Nanobody replacements against a Myxococcia AIG2-like protein

A glutamate on a target helix lay among serine, isoleucine and tryptophan side chains of the starting nanobody. The target was a gamma-glutamylcyclotransferase AIG2-like domain-containing protein from Myxococcia, possibly a single domain of it. All structures and binding effects described here were model predictions, and experiments might show something different.

Target sequence: MKRALDWIALYGSLMRGLGGMNSLGISDRMRYVGPCICAGELFDLGGYPGLRLGEARVVGELYAILDPQVLEILDEFEGFDPERPRESLYLRERTDLIDPPQMRAWVYRYNHVPDARARIGSGDWRAHLHSRSGT

Starting nanobody: QVQLVESGGGLVQAGGSLRLSCAASGFTSIRAIFWWYRQAPGKEREWVAAISLKSGRTWYADSVKGRFTISRDNAKNTVYLQMNSLKPEDTAVYYCNVIVFDGHRITGQYWGQGTQVTVSA

The predicted pose of the binder on its target:
Amino acid sequence: MKRALDWIALYGSLMRGLGGMNSLGISDRMRYVGPCICAGELFDLGGYPGLRLGEARVVGELYAILDPQVLEILDEFEGFDPERPRESLYLRERTDLIDPPQMRAWVYRYNHVPDARARIGSGDWRAHLHSRSGT
Amino acid sequence: QVQLVESGGGLVQAGGSLRLSCAASGFTSIRAIFWWYRQAPGKEREWVAAISLKSGRTWYADSVKGRFTISRDNAKNTVYLQMNSLKPEDTAVYYCNVIVFDGHRITGQYWGQGTQVTVSA
Repeated sequence: MKRALDWIALYGSLMRGLGGMNSLGISDRMRYVGPCICAGELFDLGGYPGLRLGEARVVGELYAILDPQVLEILDEFEGFDPERPRESLYLRERTDLIDPPQMRAWVYRYNHVPDARARIGSGDWRAHLHSRSGT
Repeated sequence: QVQLVESGGGLVQAGGSLRLSCAASGFTSIRAIFWWYRQAPGKEREWVAAISLKSGRTWYADSVKGRFTISRDNAKNTVYLQMNSLKPEDTAVYYCNVIVFDGHRITGQYWGQGTQVTVSA
């Protein structure tokens, strides 16, 4: 019998090569599984991204969680307080991924209404950062 | 500019205790997480304990759970690591590290210079 792993989809600053995961000391407590696609809409919130529920495609990375304390550290960083969800900056929820199909993973959903003009049409934070750097 | 200064290291026999301090200066944000890291000769640096300044939540590596306790005194801008039931494998240089963030964006990361802990058999 195979053990089920707990998974998280990351679509922002914690993705590979962007530095956040290492700075939070969690790189060796997670394992990169591969690319993923989340259902939703992506917004630029002023140098960091936010996912809202929706039907568009958001490009991300799928990780296995090797240490359950990782979720608690991420909750603190993302501003998710399960006892005060209305005051939280992001909410952590399980979601069905578009790709890989039939995969459920944790995702941090932005808990406020973003400016509609901040929508990232491509749904791809890494590509968005490259297009904005221009130099 | 944030400065972190560790103190409290030394030589102790197995089974003994030490208390490390990390005094922070130039620090004004409560949205921060402090870590104690350690690095033994020939090994990579690893964190052993962490504490959020805002919430007071704490996290521990499995190798130190039940033996180490991280705490804070926000009035003194100081984080502590109480190390009990020390073992020779706890021998390392211990570093204080702080991550400052705004929203979910890291705006700063700072390290102290470290304090040596040596646990004799």

Residues were numbered sequentially along each chain, not by an antibody scheme. Every replacement was made in the binder, on the best design so far, called the incumbent.

Trial 1 changed isoleucine 33 to valine in CDR1. Applied to the incumbent, this was predicted to disfavor binding strongly. Ile33 had rested against target Glu76, which the shorter valine hardly reached. Binder Trp47 also lost its packing and hydrogen bond with target Gly25, while binder Ile99 gained contact with target Leu24. The missing carbon may have loosened the fit beyond its own position. The starting design stayed.

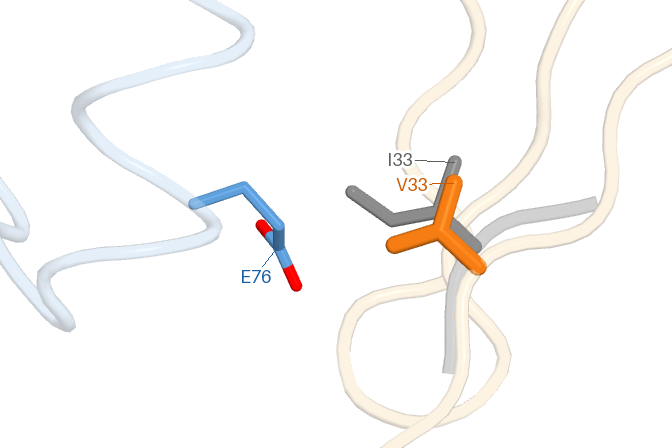
Isoleucine 33 to valine beside target Glu76, with the old side chain in gray, the new one in orange and target residues in blue. Here and below, any dashes link polar atoms that lie close in one sampled model; the discussion ignores those that don't recur across predictions.

Trial 2 changed histidine 104 to tryptophan in CDR3. The mutant was expected to bind far less avidly than the incumbent. His104 had sat among target Tyr48, Phe77, Glu78 and Tyr90, hydrogen bonding to Glu78, Tyr90 and the Pro49 backbone. Tryptophan kept the packing and bonded through its backbone to target Ser13, but lost the histidine's hydrogen bonds. Its double ring was probably too bulky to sit well in this partly polar pocket.

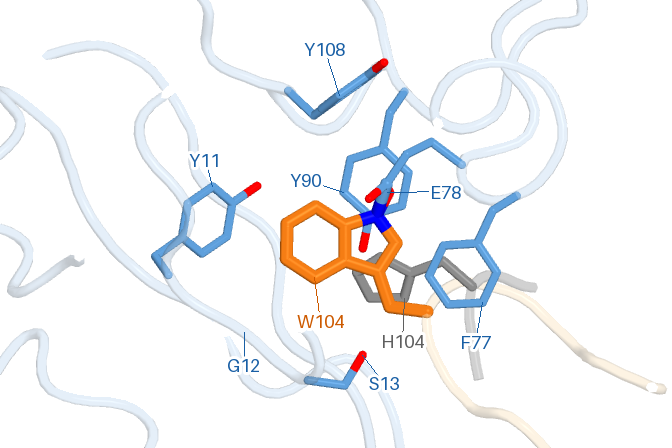
Histidine 104 to tryptophan, with target residues including Ser13, Phe77, Glu78 and Tyr90.

Trial 3 changed serine 52 to arginine in CDR2. Its computed effect on binding was entered as strongly unfavorable. Ser52 had touched target Glu76 and hydrogen bonded to it, whereas the mutant could not be placed reliably on the target. Arginine can pair with glutamate, but a position this close to the acid may have had room only for a short side chain.

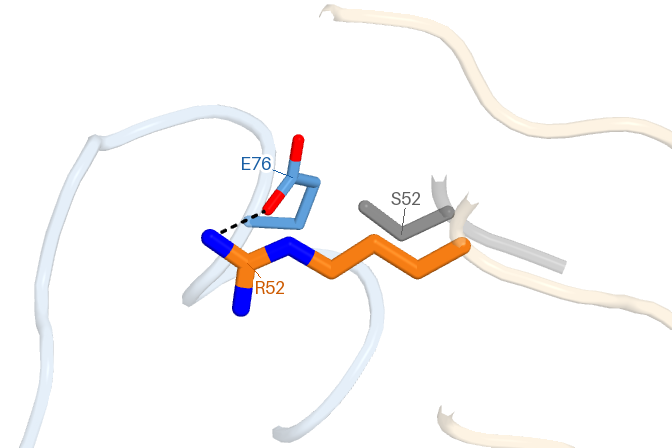
Serine 52 to arginine, shown with target Glu76.

Trial 4, tryptophan 59 to valine in CDR2, was a predicted loss for binding. The indole had covered target Gln69, Glu72, Ile73 and Glu76 and donated a hydrogen bond to Glu72. Valine could not make that bond and no longer reached Glu76. Hydrogen bonds from binder Ser52 to target Glu76 and from binder Gln109 to target Ser23 also disappeared. New contacts, including bonds from binder Arg31 and Arg57 to the target backbone, apparently did not compensate.

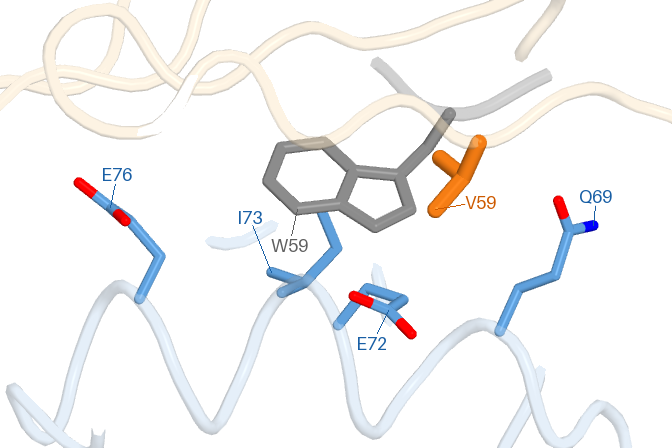
Tryptophan 59 to valine against target Gln69, Glu72, Ile73 and Glu76.

Trial 5 changed histidine 104 to glutamine. Applied to the incumbent, it favored binding in the model. Glutamine kept the histidine's packing partners and its hydrogen bond to target Glu78. It gave up the bonds to target Tyr90 and Pro49, but packed against Pro49 and bonded through its backbone to target Ser13. Elsewhere, binder Arg31 bonded to the backbone of target Phe77, and binder Arg105 met target Tyr48. Because tryptophan had also made the Ser13 bond, the fit of a slender, flexible side chain seemed the likelier explanation. This design became the incumbent.

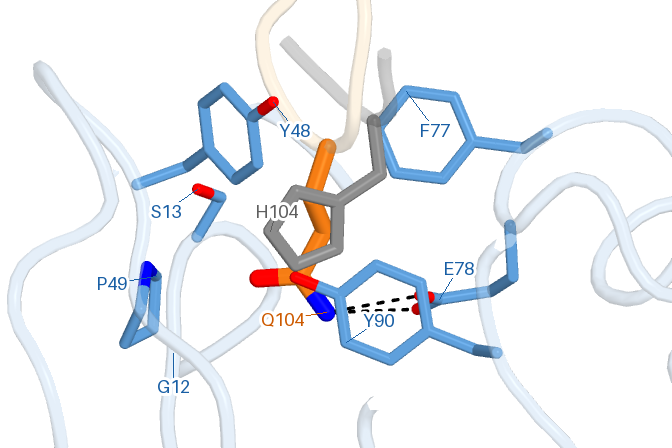
Histidine 104 to glutamine, with target residues including Ser13, Tyr48, Pro49, Phe77, Glu78 and Tyr90.

Trial 6 combined arginine 57 to aspartate in CDR2 with phenylalanine 101 to tyrosine in CDR3. The mutant was expected to bind much less avidly than the incumbent. Arg57 had formed a salt bridge with target Glu72, and Phe101 had lain against target Glu76 and Phe77. The nanobody now docked differently, with Asp57 paired to its own Arg31 and Tyr101 against target Pro35. Charge repulsion near Glu72 was a plausible cause, though the added hydroxyl could also have contributed.

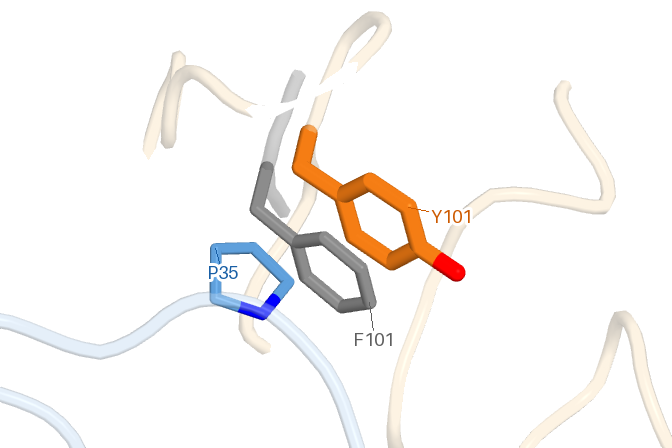
Phenylalanine 101 to tyrosine near target Pro35, with the old binder laid onto the new pose.

Trial 7 paired arginine 31 to phenylalanine in CDR1 with phenylalanine 101 to leucine. The predicted effect on binding was entered as highly unfavorable. Phe31 lost the arginine's hydrogen bond to the target Phe77 backbone and found no lasting partner. Leu101 still met Phe77 but no longer target Glu76. Binder Trp47 lost its bond to target Gly25, and binder Ile106 left target Gly20. Either replacement could have been responsible, and neither was kept.

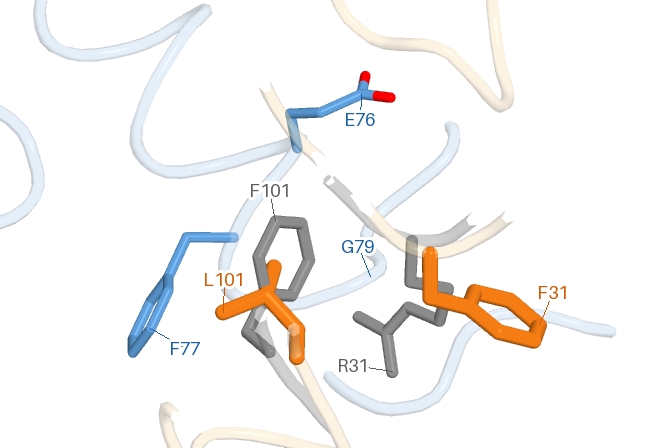
Arginine 31 to phenylalanine and phenylalanine 101 to leucine, with target Glu76, Phe77 and Gly79.

Trial 8, aspartate 102 to glutamate in CDR3, was computed to be about binding-neutral. Both acids only grazed target Tyr48, so the extra methylene seemed to have little to engage. The incumbent retained Asp102.

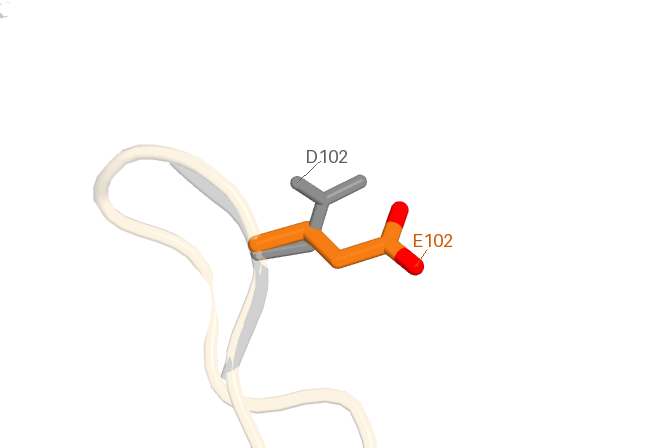
Aspartate 102 to glutamate, with no target residue near enough to be drawn.

Trial 9 changed isoleucine 99 to serine and glutamine 109 to leucine, both in CDR3. Applied to the incumbent, the pair was predicted to disfavor binding. Both original residues had packed against target Ser23, and Gln109 had also hydrogen bonded to it. Now Ser99 bonded to the Ser23 backbone instead of packing, while Leu109 offered packing alone. This exchange of polar and nonpolar roles apparently suited the site less well, even though binder Ile106 gained contact with target Ser23 and Leu24.

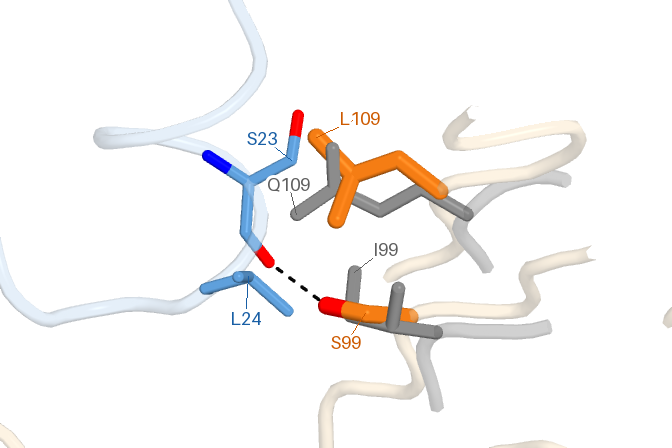
Isoleucine 99 to serine and glutamine 109 to leucine beside target Ser23 and Leu24.

Trial 10 changed isoleucine 99 to leucine. The mutant was expected to bind much as the incumbent did. Leucine kept the contact with target Ser23 and added Leu24. Binder Trp47 reached target Ile73, while binder Arg105 slipped off target Tyr48. These shifts may have cancelled out, and the replacement was not carried forward.

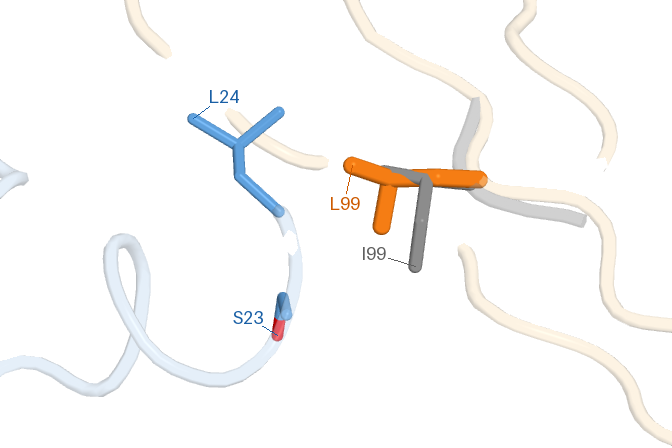
Isoleucine 99 to leucine beside target Ser23 and Leu24.

Trial 11 combined arginine 31 to methionine with tryptophan 59 to asparagine. The modelled effect on binding was strongly unfavorable. No dependable arrangement of the complex emerged, so new contacts could not be read. Removing both the arginine's bond to the target Phe77 backbone and the indole's broad cover of the target helix may have left too little to hold the nanobody in place.

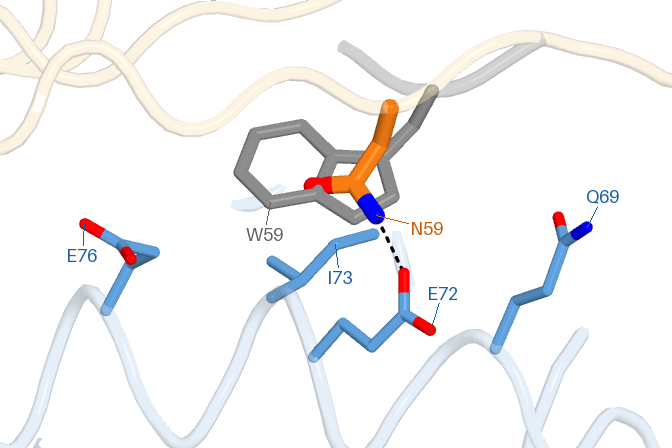
Tryptophan 59 to asparagine, shown with target Gln69, Glu72, Ile73 and Glu76.

Trial 12, isoleucine 33 to phenylalanine together with serine 55 to arginine in CDR2, was a predicted loss for binding. In the incumbent, Ile33 had only brushed target Ile73 and Glu76, whereas Phe33 pressed against both, as well as target Leu24 and Phe77. Arg55 exchanged the serine's hydrogen bond to Glu76 for salt bridges with target Glu76 and Asp81. Binder Trp47 lost its bond to target Gly25, but the contacts looked richer overall and did not readily explain the result.

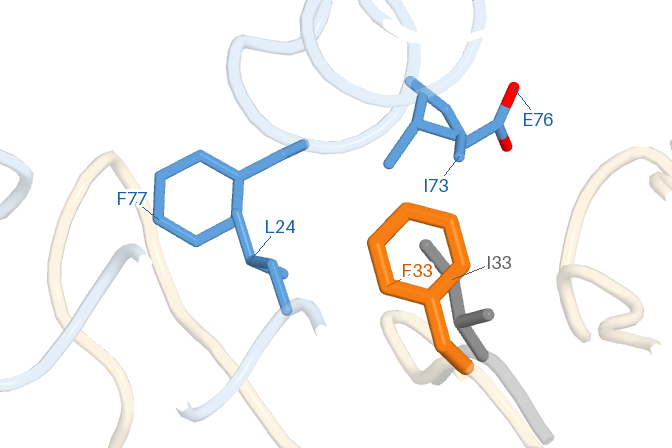
Isoleucine 33 to phenylalanine among target Leu24, Ile73, Glu76 and Phe77.

Trial 13 changed glutamine 104 to methionine. Applied to the incumbent, it was roughly binding-neutral in the model. Methionine lost the hydrogen bond to target Glu78 and the contact with target Phe77, gained target Tyr11, and kept the remaining contacts. This suggested that a flexible, unbranched shape mattered more here than a side-chain hydrogen bond. Gln104 stayed.

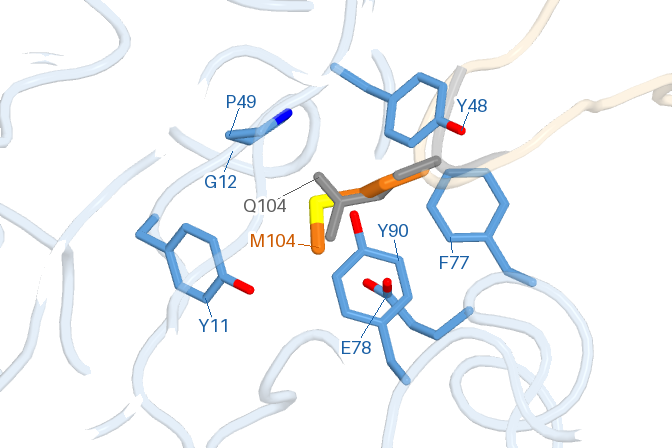
Glutamine 104 to methionine, with target residues including Tyr11, Tyr48, Pro49, Phe77, Glu78 and Tyr90.

Trial 14 changed phenylalanine 101 to aspartate. The mutant was expected to bind far less avidly than the incumbent. The ring had lain against target Glu76 and Phe77, and with aspartate the binder's position became uncertain. Losing nonpolar surface while bringing a negative charge near Glu76 was the likely cost.

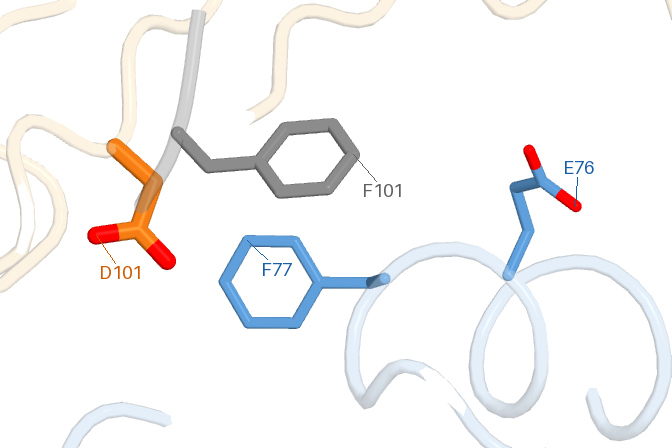
Phenylalanine 101 to aspartate, shown with target Glu76 and Phe77.

Trial 15 combined tryptophan 35 to alanine in CDR1 with isoleucine 99 to valine. The computed effect on binding was entered as favorable. Trp35 had touched target Leu24 and Ile73, while alanine made no persistent contact. Val99 still packed against target Ser23, and binder Trp47 lost its bond to target Gly25. These contacts did not explain the gain. Smaller side chains may have relieved crowding, but neither replacement could be credited alone. Both joined the incumbent.

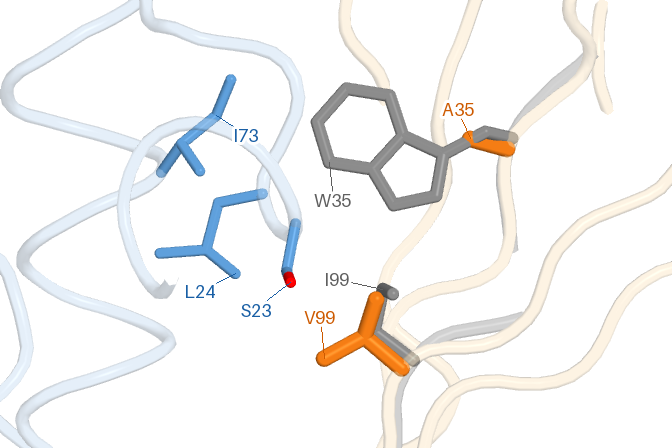
Tryptophan 35 to alanine and isoleucine 99 to valine, with target Ser23, Leu24 and Ile73.

Trial 16, glycine 103 to leucine with isoleucine 106 to proline in CDR3, was a large predicted loss for binding. Leu103 packed against target Tyr48 and Leu89, which glycine had only skimmed. Pro106 kept target Phe77 but lost Gly20. Binder Phe101 also left target Glu76, and binder Gln104 left Phe77. Removing a glycine and adding a proline both restrict a backbone, so the loop may have lost its preferred shape. Neither replacement was kept.

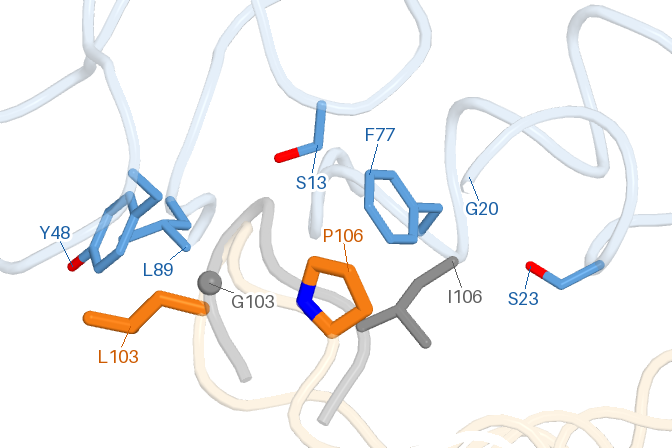
Glycine 103 to leucine and isoleucine 106 to proline, with target residues including Gly20, Tyr48, Phe77 and Leu89.

The best design overall carried tryptophan 35 to alanine, isoleucine 99 to valine and histidine 104 to glutamine. It was predicted to bind far better than the start, and its interface was modelled with confidence.

Final nanobody: QVQLVESGGGLVQAGGSLRLSCAASGFTSIRAIFAWYRQAPGKEREWVAAISLKSGRTWYADSVKGRFTISRDNAKNTVYLQMNSLKPEDTAVYYCNVVVFDGQRITGQYWGQGTQVTVSA

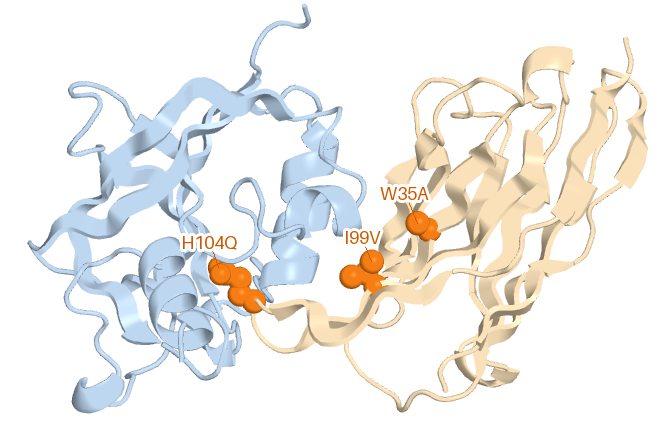
The whole final complex, with the target in pale blue, the binder in pale orange and the side chains that differ from the start as orange spheres.

The predictions favored a binder that held the target helix from Gln69 to Phe77 with a mix of polar groups and rings. On the binder, small hydroxyl side chains at 52 and 55 bonded to target Glu76, Arg57 paired with target Glu72, and Arg31 reached the target Phe77 backbone. Binder Trp59 and Phe101 supplied broad aromatic surfaces, and isoleucine was preferred to valine at 33. The target pocket around Tyr48, Glu78 and Tyr90 favored a slender, flexible residue at binder position 104, either glutamine or methionine. Near target Ser23 and Leu24, the favored binder combination was Ala35 with an aliphatic Val99 and a hydrogen-bonding Gln109.

In the binder, the predictions argued against tryptophan at 104, arginine at 52, a small residue at 59 and an acid at 101. On the evidence of paired replacements only, they also argued against an acid at 57 and against stiffening CDR3 at 103 and 106. Added contacts alone were a poor guide to predicted binding.